# Side-chain substitutions in a minibinder against peptide deformylase

The target is peptide deformylase from the Patescibacteria group.

Target sequence: MAIRKIVTEGDPVLRTRTREIDTSELKGGGLATLVDDMIETMRSAQGVGLAAPQIGEGIRLFVAETPDGPIALANAEIVKRSRKTVRDEEGCLSIPGKFDRVTRAKSVTIRARMISGEPIEFTAHDFFARVIQHEIDHLDGILFVDRLNGPEK

Starting binder sequence: MDKEEEELFKELRELYKKNPPKSSAMRELVEEFVESYKNGKPLNIELLKRFIEVFKKGERMVFK

This is the structural model for those sequences.
């Protein structure tokens, strides 16, 4: 287990769309160490989520804290967004010291793979929905500061 | 039920009563902890401890 360096705004990896992870990469168990490192890195930096590009890895993988424990999701995509949105404060480990308000869907339905390769689909609400939307943005090269000019609702 | 979990959960509820967070995201996180606790699910102690520290200091939770 190791703490990984968190890259900051300006690093090209934060602005590049990540690649999908092949099923063979998942089922081989090859991501287990990376996931452990990501969770340790996230916790050491006092974050509640961390996407692979933030540690220089250009793959579609993120970890997040939930009240039930940390999770890791590969190839996550939002397949449904609620019409209702919430505007609330966000910060980013890759943009130290900056906090601002971002509008996100109140609920999202996620399709992803566990790092075992098993498919998972679930609906997240409120705080967790916000975290997931934030992390999926990282996988697409989007930072929360890109969304500050979104419509207020 | 773990004694540490009970103590931390009690502290969370006391802090919330005394000075509820203004952020809806922070209030929603408290509600998720309450739901997990009520359903007997194992609590993420690391997250709970950090949340309590952040809340006591009036600091902001870093999302990622």
């Amino acid at each position: 287990m190791a703490i990984r360096k968190i890259v900051t705004e300006g690093d090209p990896v934060l602005r590049t769309r990540t690649r999908e992870i092949d099923t063979s990469e998942l089922k081989g168990g090859g991501l287990a160490t990376l996931v452990d490192d990501m969770i340790e890195t996230m916790r050491s930096a006092q974050g509640v989520g961390l996407a692979a590009p933030q540690i220089g890895e250009g793959i579609r993988l993120f970890v997040a804290e939930t009240p039930d424990g940390p999770i890791a999701l590969a190839n996550a995509e939002i397949v449904k967004r609620s019409r209702k949105t919430v505007r609330d404060e966000e910060g980013c480990l890759s943009i130290p010291g900056k906090f601002d308000r971002v509008t996100r869907a109140k609920s999202v339905t996620i399709r992803a793979r566990m790092i075992s390769g098993e498919p998972i689909e679930f609906t997240a609400h409120d705080f967790f929905a916000r975290v997931i939307q934030h992390e999926i943005d990282h996988l697409d090269g989007i930072l929360f500061v890109d969304r500050l000019n979104g419509p207020e609702k | 039920m773990d004694k540490e979990e009970e103590e931390l959960f009690k502290e969370l509820r006391e802090l919330y009563k005394k000075n509820p967070p203004k952020s809806s995201a922070m209030r929603e996180l408290v509600e998720e902890f309450v739901e997990s606790y009520k359903n007997g699910k194992p609590l993420n102690i690391e997250l709970l401890k950090r949340f309590i520290e952040v809340f006591k200091k009036g600091e902001r939770m870093v999302f990622k």

All structures and changes in binding described here are computed predictions, not measurements.

## 1. K41R/L43V

In a binder loop, K41 forms a salt bridge with target D68, and L43 grazes target P67. With K41R/L43V, the binder is predicted to grip the target about as well as before. Both contacts persist, probably because each substitution preserves the side chain's character. The starting design remains the parent sequence, the best design so far and the basis of the next variant.

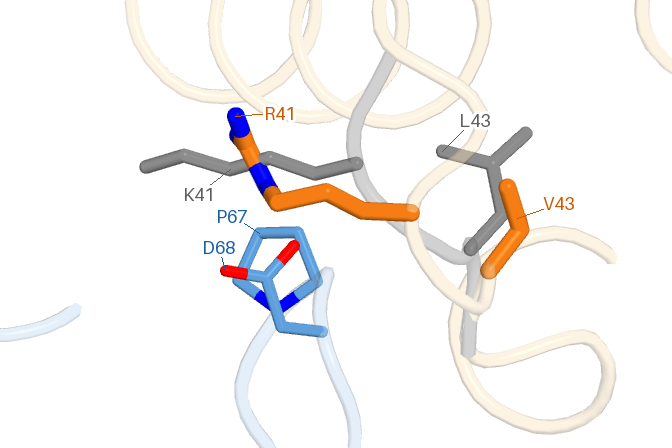
K41R/L43V beside target P67 and D68, with old side chains in gray, new ones in orange and target residues in blue. Only one of the repeated predictions is pictured each time, with dashes for its possible hydrogen bonds; the text follows the consensus of the predictions, so the two can differ.

## 2. E28Q/F33R/R60Y

On binder helix 2, E28 lies against the like-charged target D126 and F33 against target P67. R60, in the binder's C-terminal tail, pairs with target E89 and touches F99. Modelled binding drops with E28Q/F33R/R60Y, and the parent sequence stays. The variant cannot be placed reliably on the target, so contacts offer no explanation.

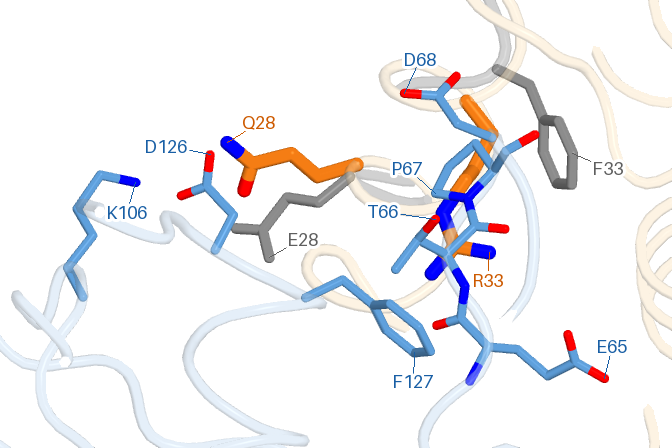
E28Q/F33R overlaid on the parent's pose, near target P67, D126 and F127.

## 3. E46Y/F63P

E46, on binder helix 3, rests against target R43, while the tail's F63 sits among target V48, E90, F127, R130 and V131. The predicted effect of E46Y/F63P is an improvement, and this variant becomes the parent sequence. Y46 hydrogen-bonds to the backbone of target R43 and reaches E65. P63 still meets target F127, R130 and V131 and adds a backbone hydrogen bond to G91. Either broader packing by tyrosine or a tail stiffened by proline could be responsible.

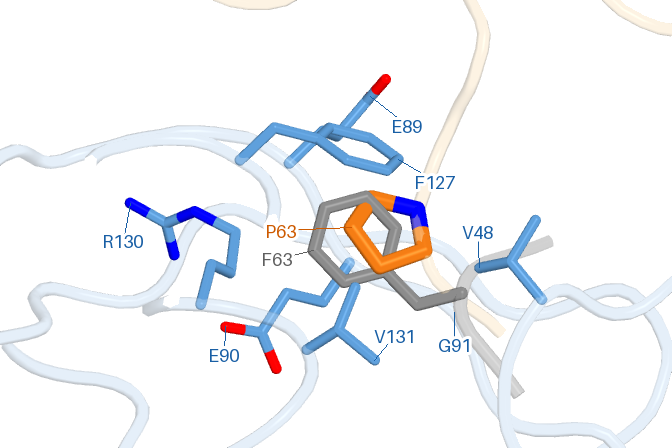
F63P among target V48, G91, F127, R130 and V131.

## 4. A25L/E32R/V62A

Binder A25 brushes target D88 and F127, binder E32 meets target P67, and binder V62 lies on target E89, E90 and F99. The A25L/E32R/V62A variant is predicted to bind less tightly than the parent sequence and is set aside. L25 and R32 broaden their contacts, but A62 loses target E90, and binder K64 loses its backbone bond to target G49. A looser tail may outweigh the added packing.

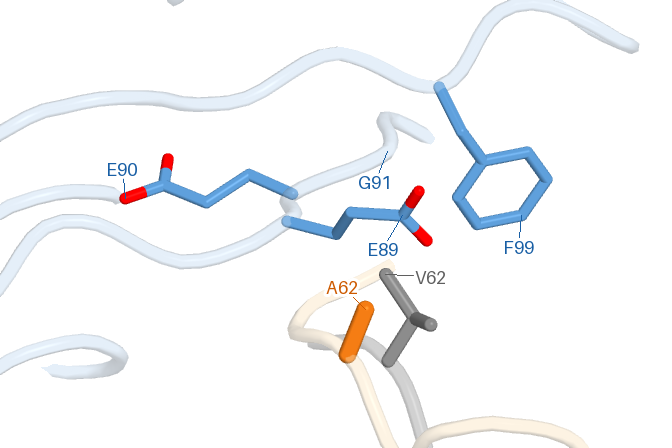
V62A beside target E89, E90 and F99.

## 5. N44Y/P63Y

Binder loop residue N44 hydrogen-bonds to target E65 and the backbone of T66 and P67; binder P63 bonds to target G91. Should the binder carry N44Y/P63Y, its affinity is expected to fall, so neither is kept. No dependable bound structure emerges. Tyrosine may be unable to reproduce asparagine's compact hydrogen bonding, although the two substitutions cannot be separated.

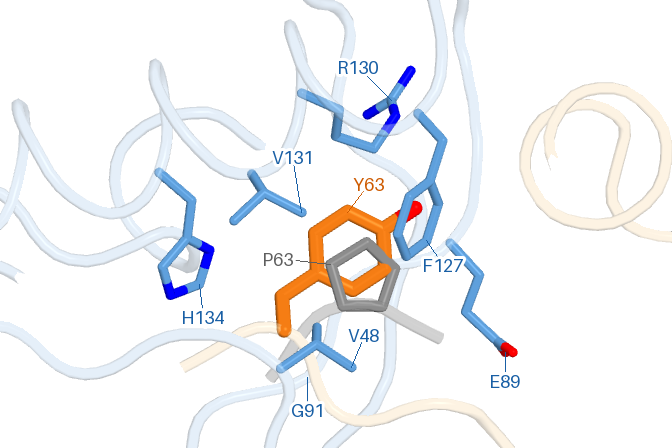
P63Y near target G91, F127, R130 and V131.

## 6. E28M/F33G/K41R

Binder E28 and F33 lie against target D126 and P67, respectively, while binder K41 now only skims target D68. E28M/F33G/K41R likely makes a far looser binder, according to the prediction, and is discarded. Its position on the target is uncertain. Since K41R appears in an earlier neutral variant, suspicion falls on helix 2, where glycine would remove packing and could destabilize the helix.

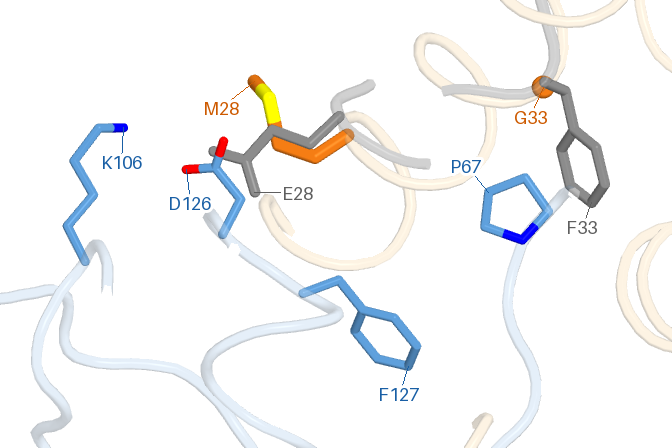
E28M/F33G near target P67, K106 and D126.

## 7. L47I/R60M

L47, on binder helix 3, contacts target E65 and T66, and binder R60 forms salt bridges with target D88 and E89. With L47I/R60M, the predicted grip weakens, and the parent sequence stands. I47 trades target T66 for V48, while M60 keeps only a glancing contact with target D88. Losing the positive charge beside this acidic strand is a plausible cause.

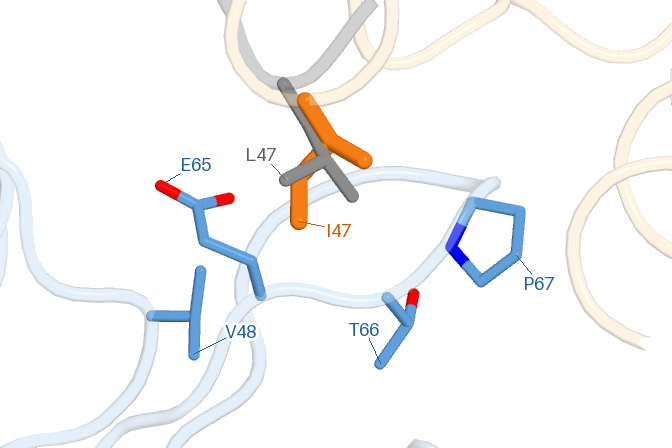
L47I beside target V48, E65 and T66.

## 8. E28N/F33V

Binder E28 sits close to the negative charge of target D126, and binder F33 covers target P67. Computed binding declines with E28N/F33V, which is not retained. N28 replaces the repulsion with a hydrogen bond, but V33 scarcely reaches target P67, and binder helix 3 loses contacts with target T66 and Q46. The aromatic ring may matter more than relief of the charge clash.

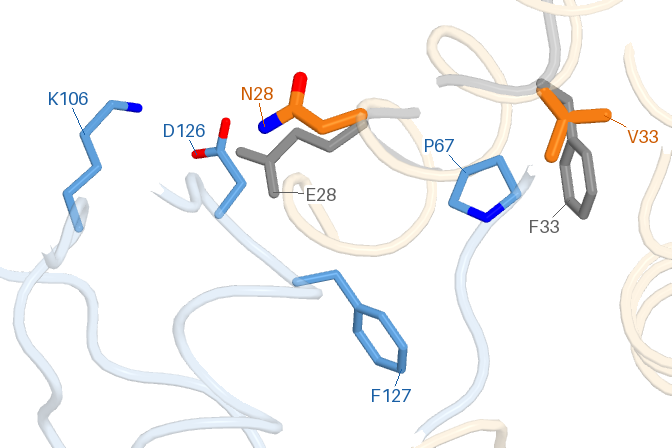
E28N/F33V near target P67, D126 and F127.

## 9. A25T/K64M

Binder A25 has only marginal contact with target D88 and F127. The binder's terminal K64 makes backbone bonds to target V48 and G49 and lies along G91, C92, L93 and F99. The predicted effect of A25T/K64M is a large improvement, giving a new parent sequence.

T25 hydrogen-bonds to target D88 through both side chain and backbone. The tail also shifts: M64 settles against target E90, R130, V131 and H134 and bonds to the G91 backbone, while binder P63 moves to target G47, V48, C92 and L93. Flexible, uncharged methionine probably suits this pocket, though threonine's bonds may contribute as much.

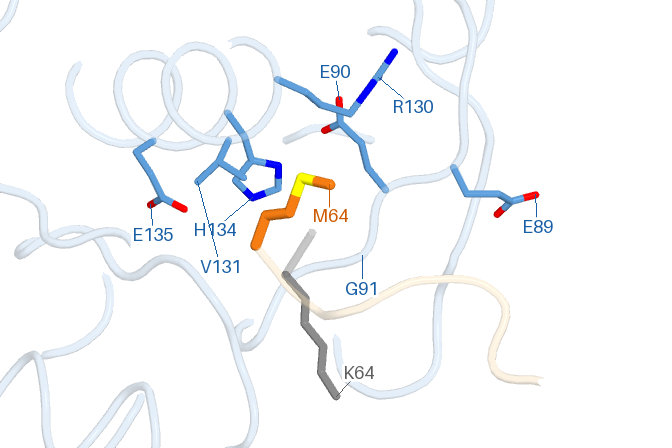
K64M among target E90, G91, R130, V131 and H134.

## 10. E32D/E53F/R60W

Binder E32 lies near the like-charged target D126, binder E53 grazes target Q46, and binder R60 engages target E89 and F99. The E32D/E53F/R60W variant is modelled as binding less tightly than the parent sequence and is dropped. D32 just reaches target P67, and neither new aromatic residue makes a lasting contact. The loss of arginine's salt bridge and packing seems the likeliest reason.

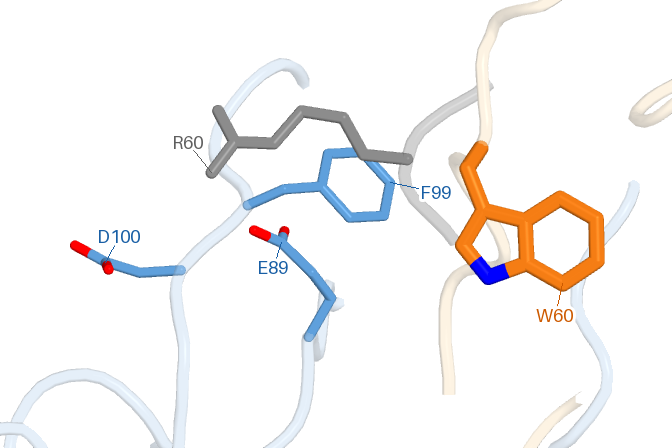
R60W beside target E89, F99 and D100.

## 11. T25F/Y46D/P63L

Binder T25 bonds to target D88, binder Y46 lies across target R43 and E65, and binder P63 nestles against target G47, C92 and L93. Should the binder carry T25F/Y46D/P63L, its predicted affinity falls sharply, so the parent sequence is unchanged. F25 lacks the side-chain bond to target D88, D46 exchanges tyrosine's packing for a salt bridge with target R43, and L63 shifts toward target G91 and F99. These new contacts apparently cannot replace the old ones.

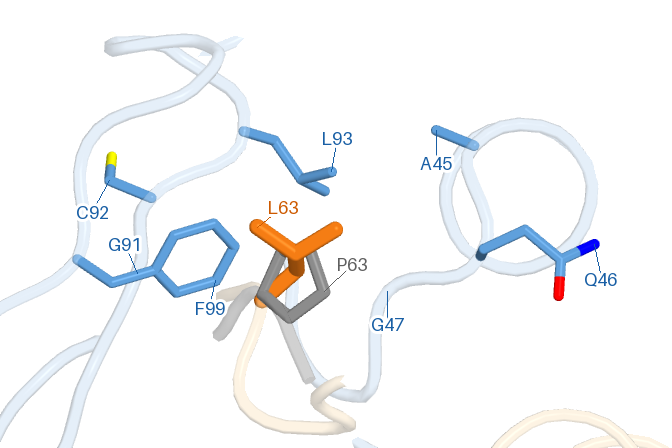
P63L among target G47, G91, C92, L93 and F99.

## 12. E28S/F51L/M64Q

Binder E28 now pairs with target K106, binder F51 touches target F127, and binder M64 fills the pocket by target V131. Binding drops in the model with E28S/F51L/M64Q, and none is carried forward. S28 loses the salt bridge but bonds to the backbone of target F127, L51 loses steady contact, and Q64 moves to target G91, C92 and L93. The pocket may disfavor a polar side chain, consistent with lysine also lying outside it.

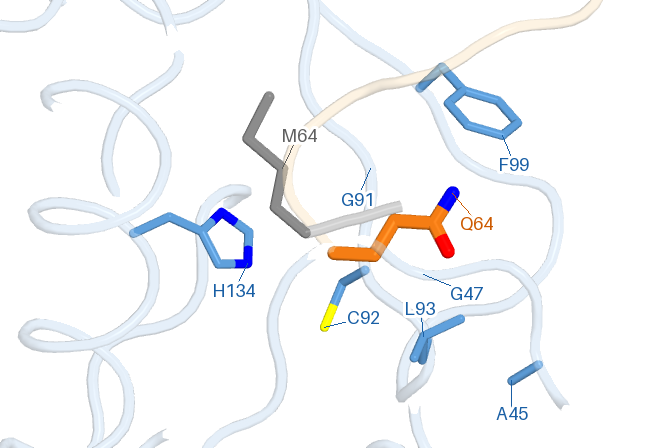
M64Q near target G91, C92, L93 and H134.

## 13. E28K/L47D

Binder E28 sits by target K106 and D126, and binder L47 leans on target E65. The computed effect of E28K/L47D is a reduction in binding, leaving the parent sequence in place. Neither new residue holds a stable contact, and binder N44 loses its bonds to target E65 and T66. Repulsion between the new aspartate and target E65 may unsettle this region.

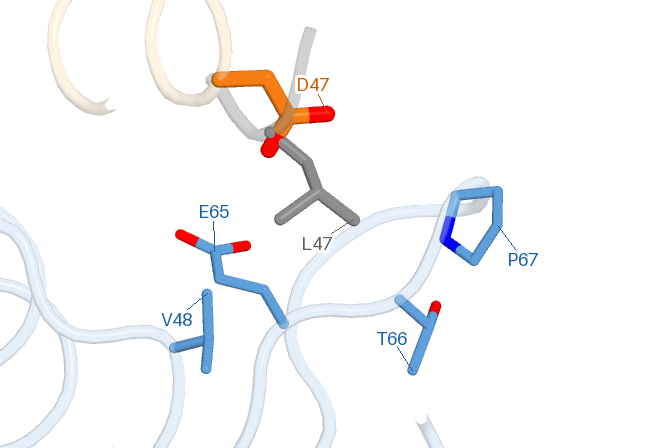
L47D beside target V48, E65 and T66.

## 14. S24E/S36L

On binder helix 2, S24 lightly touches target V86 and D88, while binder S36 has no consistent partner. S24E/S36L is predicted to make a tighter binder and becomes the parent sequence. E24 forms a salt bridge with target K106, rests on V86 and bonds through its backbone to D88, despite the nearby negative D126. L36 covers target P67 and D68. Together they may secure both ends of the helix.

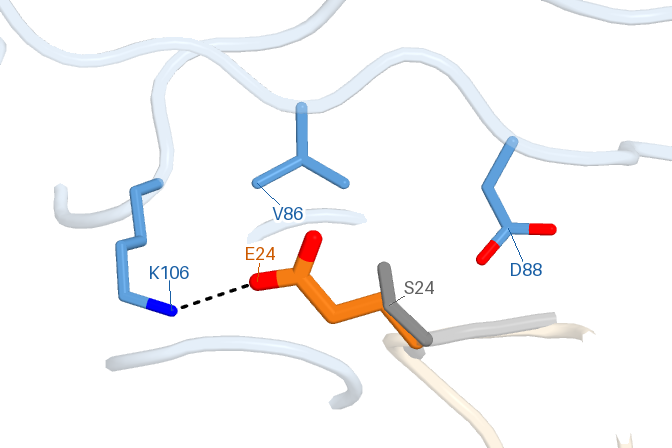
S24E beside target V86, D88 and K106.

## 15. E24Q/E28K/L29R

Binder E24, E28 and L29 contact target K106, D126 and F127, respectively. With E24Q/E28K/L29R, the binder is expected to grip less well, and the variant is not adopted. Q24 gives up the salt bridge, K28 places a positive charge near target K106, and R29 lies on target P67 and F127. Making this helix face more positive probably worsens its match with the target lysine.

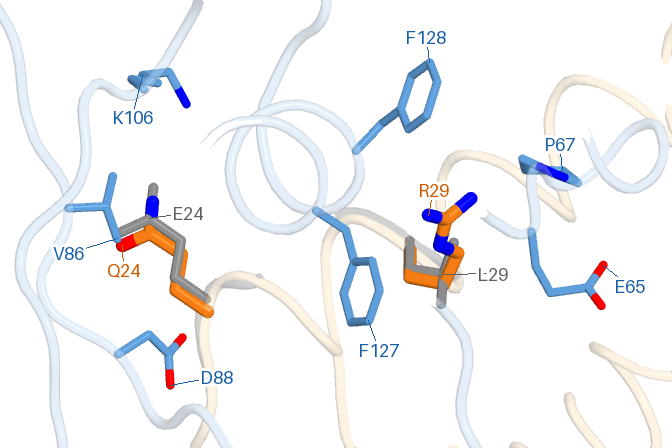
E24Q/L29R near target P67, D88, K106 and F127.

## 16. T25W/L47N/R50N

Binder T25 hydrogen-bonds to target D88, binder L47 meets target E65, and binder R50 bonds to the backbone of target Q46. The T25W/L47N/R50N variant is predicted to bind far less tightly than the parent sequence, which is retained. N47 gains a bond to the backbone of target T66, but N50 makes only faint contacts, and binder positions 23 to 25 lose their hydrogen bonds to target D88. Tryptophan's bulk may disrupt that cluster.

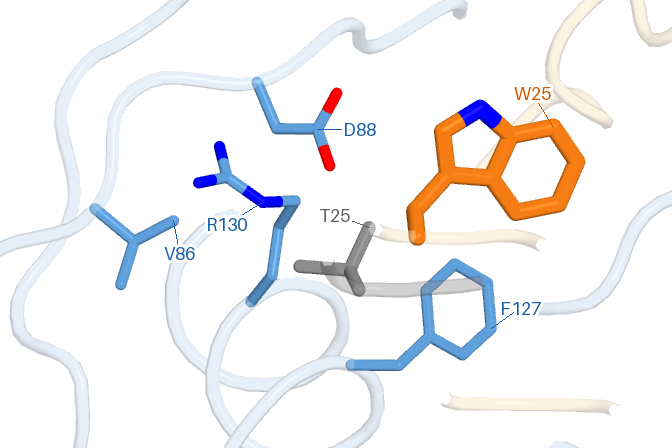
T25W among target V86, D88, F127 and R130.

## 17. E14D/E32D/V62P

E14, on binder helix 1, makes no persistent target contact. Binder E32 touches target P67 near the like-charged D126, and binder V62 lies against target V48 and F127. Should the binder carry E14D/E32D/V62P, its affinity is predicted to rise, and all three are kept.

D14 remains unengaged, D32 keeps target P67 without the charge clash, and P62 keeps target V48. Binder M61 gains a backbone hydrogen bond to target E89. Proline may preorganize the tail and the shorter acid may ease repulsion, but neither effect is isolated.

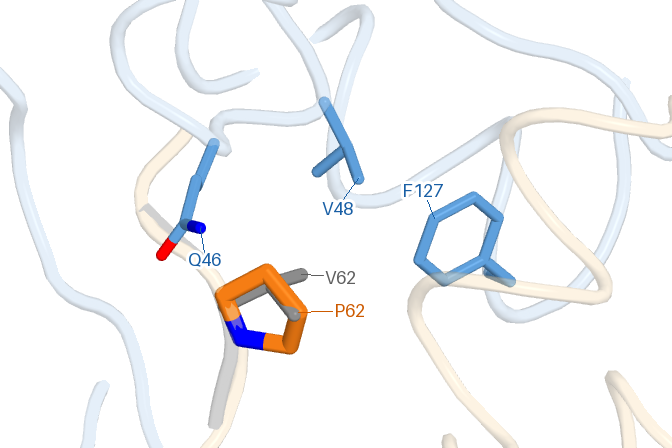
V62P beside target Q46, V48 and F127.

## 18. E31K/R50K/R60P

Binder E31 has no regular partner, binder R50 lies along target Q46, and binder R60 pairs with target E89 while touching F99. E31K/R50K/R60P likely loosens binding, as modelled, and is not kept. K31 stays free and K50 still hydrogen-bonds to target Q46, but P60 retains only target F99. The missing salt bridge is again a reasonable explanation.

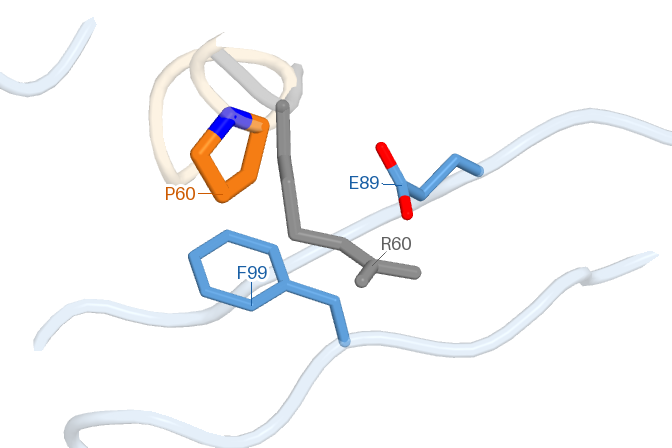
R60P beside target E89 and F99.

## The resulting design and the target's preferences

The best design overall is variant 17, which carries S24E/T25 in its helix 2 anchor and differs from the start by E14D/S24E/A25T/E32D/S36L/E46Y/V62P/F63P/K64M. It is predicted to bind far better than the starting design, with a confidently modelled interface.

Final sequence: MDKEEEELFKELRDLYKKNPPKSETMRELVEDFVELYKNGKPLNIYLLKRFIEVFKKGERMPPM

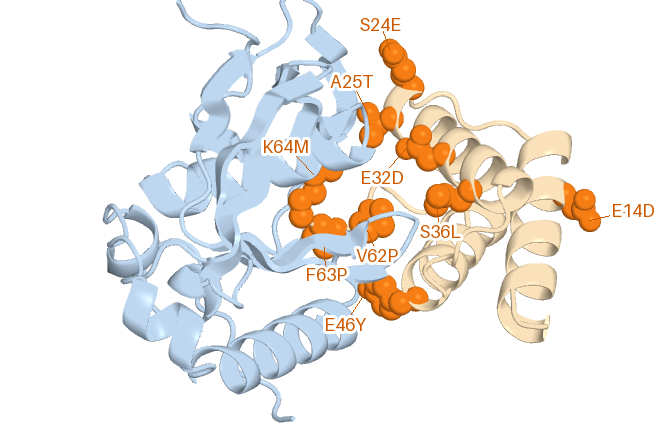
The final complex, with the target in pale blue, the binder in pale orange and side chains that differ from the start as orange spheres.

Because the substitutions come in groups, preferences at single positions are inferences. In the binder's tail, the predictions favor arginine at 60 to pair with target E89, prolines at 62 and 63 beside target V48, and methionine at 64 for the pocket formed by target E90, R130, V131 and H134. Backbone hydrogen bonds to target V48, E89 and G91 hold this segment in place.

Around the start of binder helix 2, they favor small hydroxyl-bearing residues at 23 and 25 to bond with target D88, and an acid at 24 for target K106. Further along, nonpolar binder L29 meets target F127, while binder F33 and L36 join the short D32 against target P67. Binder N44 supplies compact hydrogen bonding to target E65, T66 and P67. On helix 3, the favored arrangement has tyrosine at 46 across target R43 and E65, nonpolar residues at 47 and 51 on target F127, and arginine at 50 beside target Q46.

The predictions disfavor variants with bulky residues at binder position 25, polar residues at 47 or 64, or positive charge near target K106, as well as those that replace binder F33 or R60. Every variant that replaces binder E28 also fares worse, so its apparent clash with target D126 is not in itself a reason to remove it.